# Fitting an antibody to a basic patch on HY280_03645

Lysine and arginine pose a two-part problem for a binder: each has a charged tip that favors water or a counter-charge, mounted on a hydrocarbon stem that can pack against nonpolar groups. The site considered here, on the UPF0102 protein HY280_03645 from a Nitrospinota bacterium, mixed several such residues with leucines, valine and other hydrophobic side chains. The binder was an antibody Fv. Every structure and binding outcome below came from computational prediction, and none was measured.

Target sequence: MFEFLKKFKQKALVYGKSSEKTAEKYLRKKGYKIVETNYRCKKGEIDIIALHKKYLVFCEVKARRNQTYGSALEAVTPSKIRKIRLTAEDYLLKKNLKDADCRFDVLTIDETPDGTRMELITNAF

Starting design: VH: EVQLQQSGAELVRPGASVKLSCTASGFTITRFLIHWVKQRPEQGLEWIGRIIPMLNLTRYAPKFQDKATITADTSSNTAYLQLSSLTSEDTAVYYCTREDPSRGGGLDYWGQGTTLTVSS VL: DIQMTQTTSSLSASLGDRVTISCRASQDIDDLLNWYQQKPDGTVKLLIYYANKLYSGVPSRFSGSGSGTDYSLTISNLEQEDIATYFCQQDTEFGSTFGGGTKLEIK

Heavy-chain residues carry the prefix H:, light-chain residues carry L:, and target residues have no prefix. Numbering runs sequentially along each chain shown and follows no antibody convention.

In the starting model, the light chain faced a helix bearing K25 and R28, while CDR-H3 and CDR-L3 converged on K33 in a strand. CDR-H2 lay against K54, L56 and K95. Each round was built on the current lead and compared with it.

## Round 1: L:D91E

L:D91E was likely a wash for predicted binding. In CDR-L3, the aspartate formed a salt bridge with K33, and the glutamate, one methylene longer, formed the same bridge. The flexible lysine could presumably meet a carboxylate at either distance. The starting design remained the current lead.

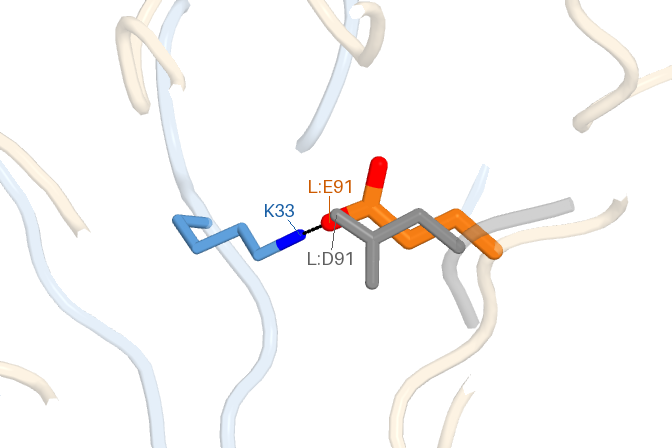
L:D91E beside target K33, with the old side chain in gray, the new one in orange and target residues in blue. Each close-up shows one of several predicted models, with close polar atoms joined by dashes; the text goes by what most predictions agree on, which may be fewer bonds.

## Round 2: H:L33M

For H:L33M, the model expected binding to fall. This CDR-H1 leucine only grazed K33 and L51, whereas methionine packed against K33. The closer contact did not explain the decline, although a flexible chain may have been costlier to hold in place than a branched one. Leucine stayed.

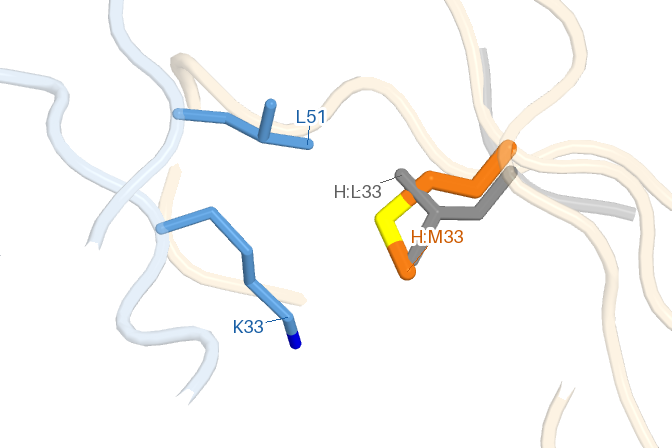
H:L33M with target K33 and L51.

## Round 3: H:S102I

For this binder, H:S102I was predicted to hinder binding. Serine and isoleucine alike made only glancing contact from CDR-H3 to G31, in a target loop, and elsewhere L:E93 gained packing on T37. The contacts offered no clear cause, though the added hydrophobic bulk had found little to bury itself against. The replacement was dropped.

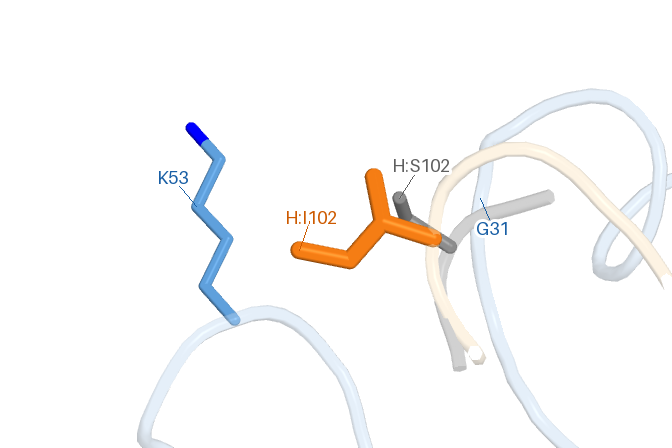
H:S102I near target G31 and K53.

## Round 4: H:L57A

H:L57A was a predicted loss for binding. The CDR-H2 leucine had packed on K95, a helix residue, and alanine kept no consistent contact with the target. H:M54 picked up L56 and H:L55 picked up V35, but L:D30 lost both its packing and its salt bridge with K25. Removing the side chain that reached K95 may have let the whole Fv settle differently. Leucine was retained.

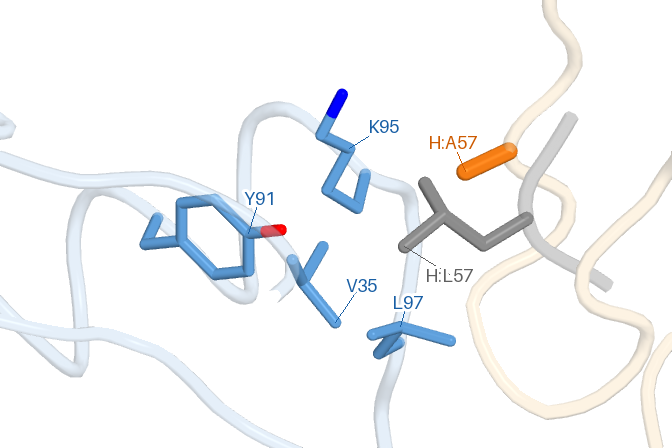
H:L57A with target V35, Y91, K95 and L97.

## Round 5: H:R31D

The replacement modeled next was H:R31D, and it appeared to enhance binding to the target. In CDR-H1, arginine had brushed K54, a loop lysine, bringing one positive charge near another. Aspartate formed a salt bridge with that same lysine. Turning a probable repulsion into an attraction was the simplest explanation, and this design became the current lead.

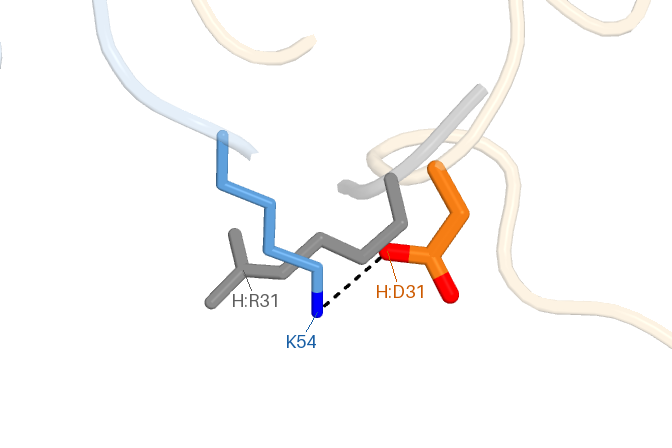
H:R31D beside target K54.

## Round 6: H:L57Y

With H:L57Y in place, predicted binding fell. Tyrosine kept the packing on K95 that leucine had provided and also reached V35, so lost contact was not the explanation. The rigid ring may have fitted poorly among its neighbors in this version of CDR-H2, and its hydroxyl showed no hydrogen bond to the target. The current lead was unchanged.

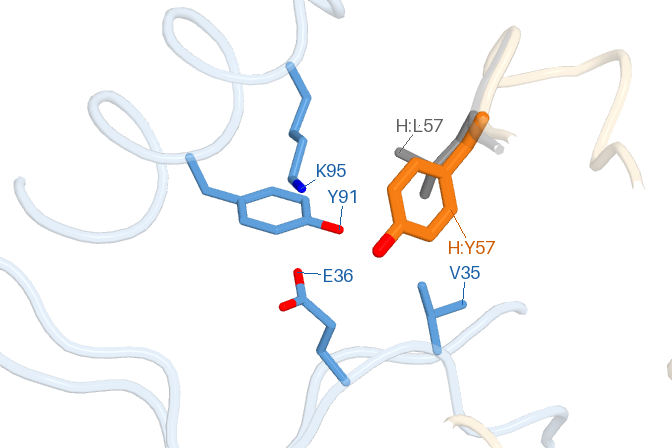
H:L57Y with target V35, E36, Y91 and K95.

## Round 7: L:F94N

L:F94N probably made little difference to computed binding. Neither phenylalanine nor asparagine at this CDR-L3 position held a lasting contact with the target, although the neighboring L:E93 gained packing on V35. Tolerance of such different side chains suggested that the position contributed little, a reminder that sitting in a CDR does not make a residue part of the interface. Phenylalanine stayed.

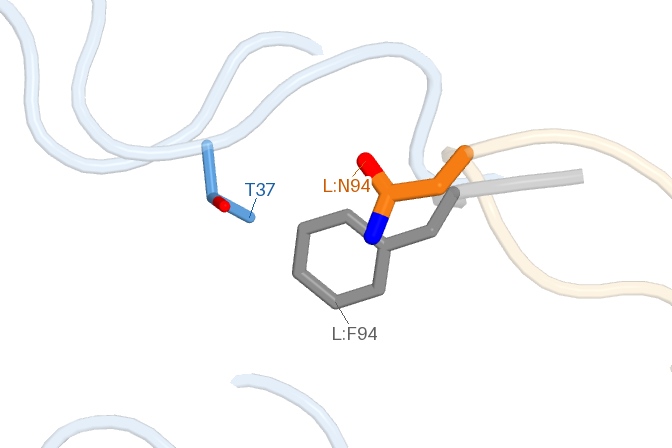
L:F94N near target T37.

## Round 8: H:D31W/H:E99W/L:D30Y

For H:D31W/H:E99W/L:D30Y, the model expected binding to fall sharply. All three acids had formed salt bridges: H:D31 in CDR-H1 with K54, H:E99 in CDR-H3 with K33, and L:D30 in CDR-L1 with K25 and R28.

The variant could not be placed on the target with confidence, so no contacts could be assigned to its rings. Aromatic faces can interact with cations, but here they apparently could not stand in for compact negative charges. With three replacements made together, the cost of each was unknown. None was kept.

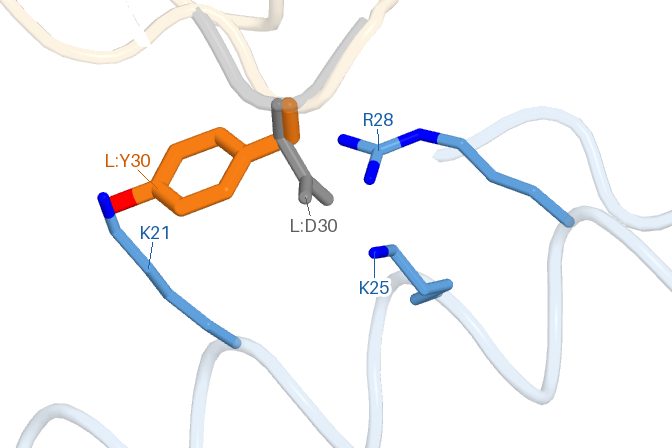
L:D30Y with target K21, K25 and R28, shown with the variant superimposed on the earlier design's pose.

## Round 9: L:L32D

For this binder, L:L32D hindered predicted binding. The CDR-L1 leucine had packed on R28, and aspartate exchanged that packing for a salt bridge. H:E99 gained packing on K33, but the bridges from L:E93 to R28 and from L:D28 to K21 disappeared.

R28 already had acidic partners in L:D30 and L:E93, so another may have competed with them while giving up useful nonpolar contact. A new salt bridge had to be weighed against what it displaced. Leucine remained.

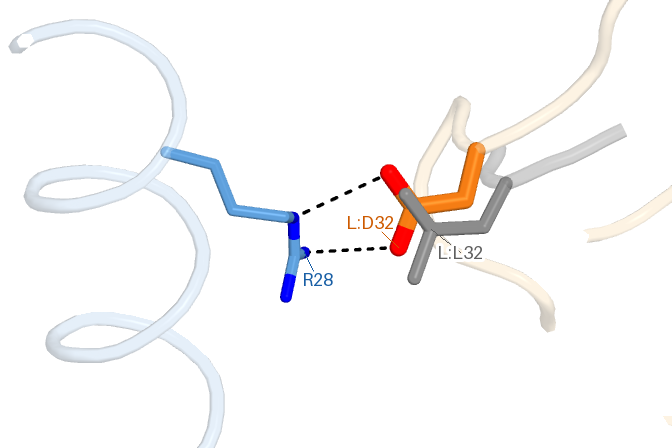
L:L32D beside target R28.

## Round 10: H:D100N

H:D100N was binding-neutral in the prediction. Neither the acid nor its amide engaged the target steadily from this CDR-H3 position. Removing a negative charge without apparent cost suggested that the placement of acids mattered more than their total number. The current lead kept aspartate.

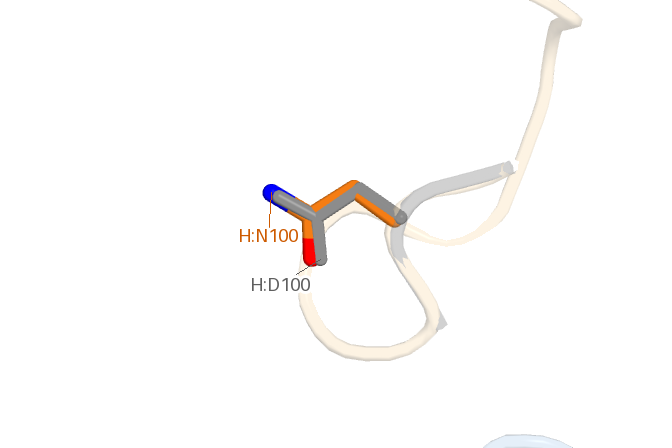
H:D100N, with no target residue near enough to be drawn.

## Round 11: H:P101D

This round modeled H:P101D, which appeared to impair binding severely. Proline in CDR-H3 packed on K33, and aspartate still did, but without forming a salt bridge. The contacts alone did not account for so large a drop. Proline restricts the backbone and may have held the loop in shape, while an unpaired carboxylate close to H:E99 and L:D91 could have been costly to bury. Proline was retained.

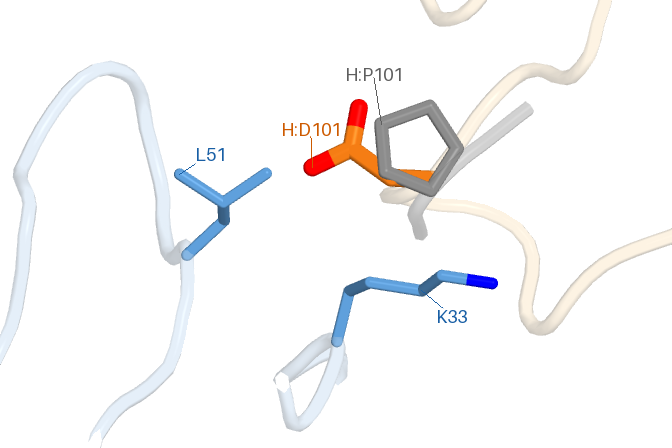
H:P101D with target K33 and L51.

## Round 12: H:L55F

With H:L55F in place, predicted binding rose. In the current lead, this CDR-H2 leucine packed on L51 and L97. Phenylalanine kept L51, gave up L97 and reached Y55, L56 and A100. The broad ring plausibly covered more of this nonpolar patch, where strand and loop residues met. The design, now carrying H:R31D/H:L55F, became the current lead.

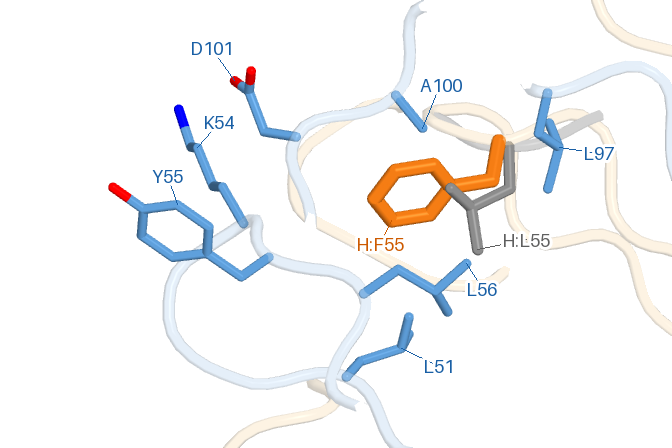
H:L55F with target L51, K54, Y55, L56, L97, A100 and D101.

## Round 13: H:M54W

H:M54W was likely a wash, with computed binding about level. Methionine in CDR-H2 packed on K54. Tryptophan did too, while adding packing on L51 and a hydrogen bond to the K54 backbone. These extra contacts brought no evident benefit, perhaps because the adjacent H:F55 already covered L51. The replacement was not carried forward.

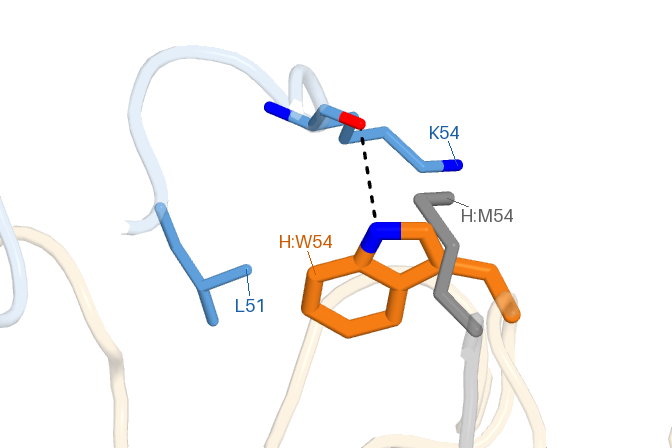
H:M54W with target L51 and K54.

## Round 14: H:F55I/L:Y50L/L:E93G

For H:F55I/L:Y50L/L:E93G, the model expected a steep fall in binding. Isoleucine touched only L97, abandoning the phenylalanine's contacts with L51, Y55, L56 and A100. In CDR-L2, leucine lost the tyrosine's faint contact with K25. In CDR-L3, glycine relieved the glutamate's like-charge approach to E24, but forfeited its salt bridge with R28 and its packing on I34 and T37.

Both chains thus lost contact, which probably explained the decline, though no single replacement could be blamed. The current lead stood.

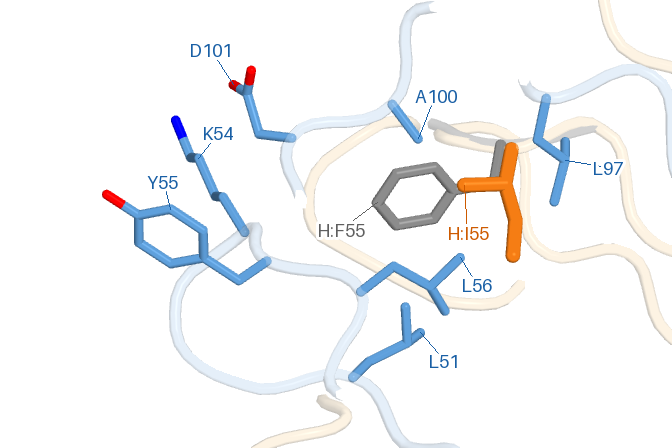
H:F55I with target L51, K54, Y55, L56, L97, A100 and D101.

## Round 15: H:M54W/H:F55L/H:L57Y

For this binder, H:M54W/H:F55L/H:L57Y was predicted to help binding. Within CDR-H2, tryptophan again added L51 packing and a K54 backbone hydrogen bond to methionine's contact with K54. The restored H:L55 kept L56 and A100 while releasing L51 and Y55. H:Y57 preserved leucine's packing on K95 and L97, and both packed on and hydrogen-bonded to Y91. Elsewhere, the H:T30 backbone gained a hydrogen bond to K54, and L:E93 gained V35 packing but lost its bridge to R28.

Taken singly, H:M54W had been neutral and H:L57Y unfavorable in the predictions, and H:F55L undid an earlier gain. Yet this design differed from the round 6 variant only by H:M54W, so the value of that tryptophan appeared to depend on its neighbors. One interpretation was that it took over L51 and settled the loop so that tyrosine could reach Y91. All three replacements were kept.

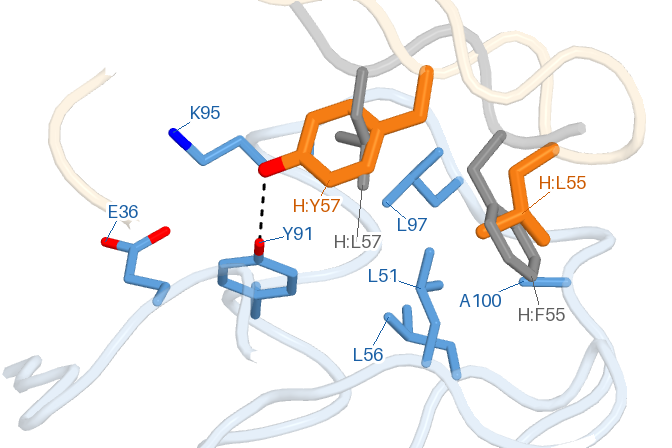
H:F55L and H:L57Y with target E36, L51, L56, Y91, K95, L97 and A100.

## The resulting design

The round 15 design was the best overall, with far better predicted binding than the start and a confidently modeled interface. Its net changes were H:R31D/H:M54W/H:L57Y.

Final design: VH: EVQLQQSGAELVRPGASVKLSCTASGFTITDFLIHWVKQRPEQGLEWIGRIIPWLNYTRYAPKFQDKATITADTSSNTAYLQLSSLTSEDTAVYYCTREDPSRGGGLDYWGQGTTLTVSS VL: DIQMTQTTSSLSASLGDRVTISCRASQDIDDLLNWYQQKPDGTVKLLIYYANKLYSGVPSRFSGSGSGTDYSLTISNLEQEDIATYFCQQDTEFGSTFGGGTKLEIK

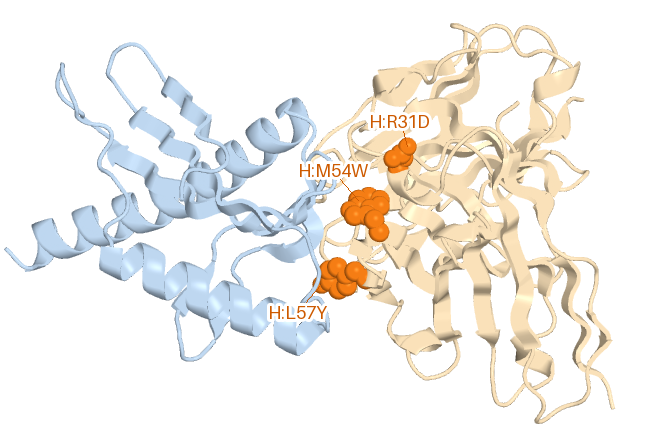
The whole final complex, with the target in pale blue, the binder in pale orange and side chains that differ from the start as orange spheres.

## What this target wanted from a binder

The predictions favored acids placed where they could pair with basic residues: H:D31 at K54, H:E99 and either aspartate or glutamate at L:91 for K33, and L:D30 at K25 and R28. Beside those pairs they favored nonpolar packing, with H:P101 on K33 and L:L32 on R28. L:E93 lay along I34, V35 and T37, though it and L:D30 remained close to the like-charged E24.

Across the hydrophobic surface, they favored a CDR-H2 whose side chains fitted as a set: H:I52 and H:W54 on L51, H:L55 on L56 and A100, and H:Y57 on Y91, K95 and L97. Hydrogen bonds from H:W54 to the K54 backbone, H:Y57 to Y91 and H:R59 to the V35 backbone accompanied that packing.

They disfavored exchanging the paired acids together for aromatics, putting acids at L:32 or H:101, trimming H:57 to alanine, and introducing methionine at H:33 or isoleucine at H:102. Above all, they favored judging a side chain together with its neighbors, since added contacts alone did not reliably improve predicted binding.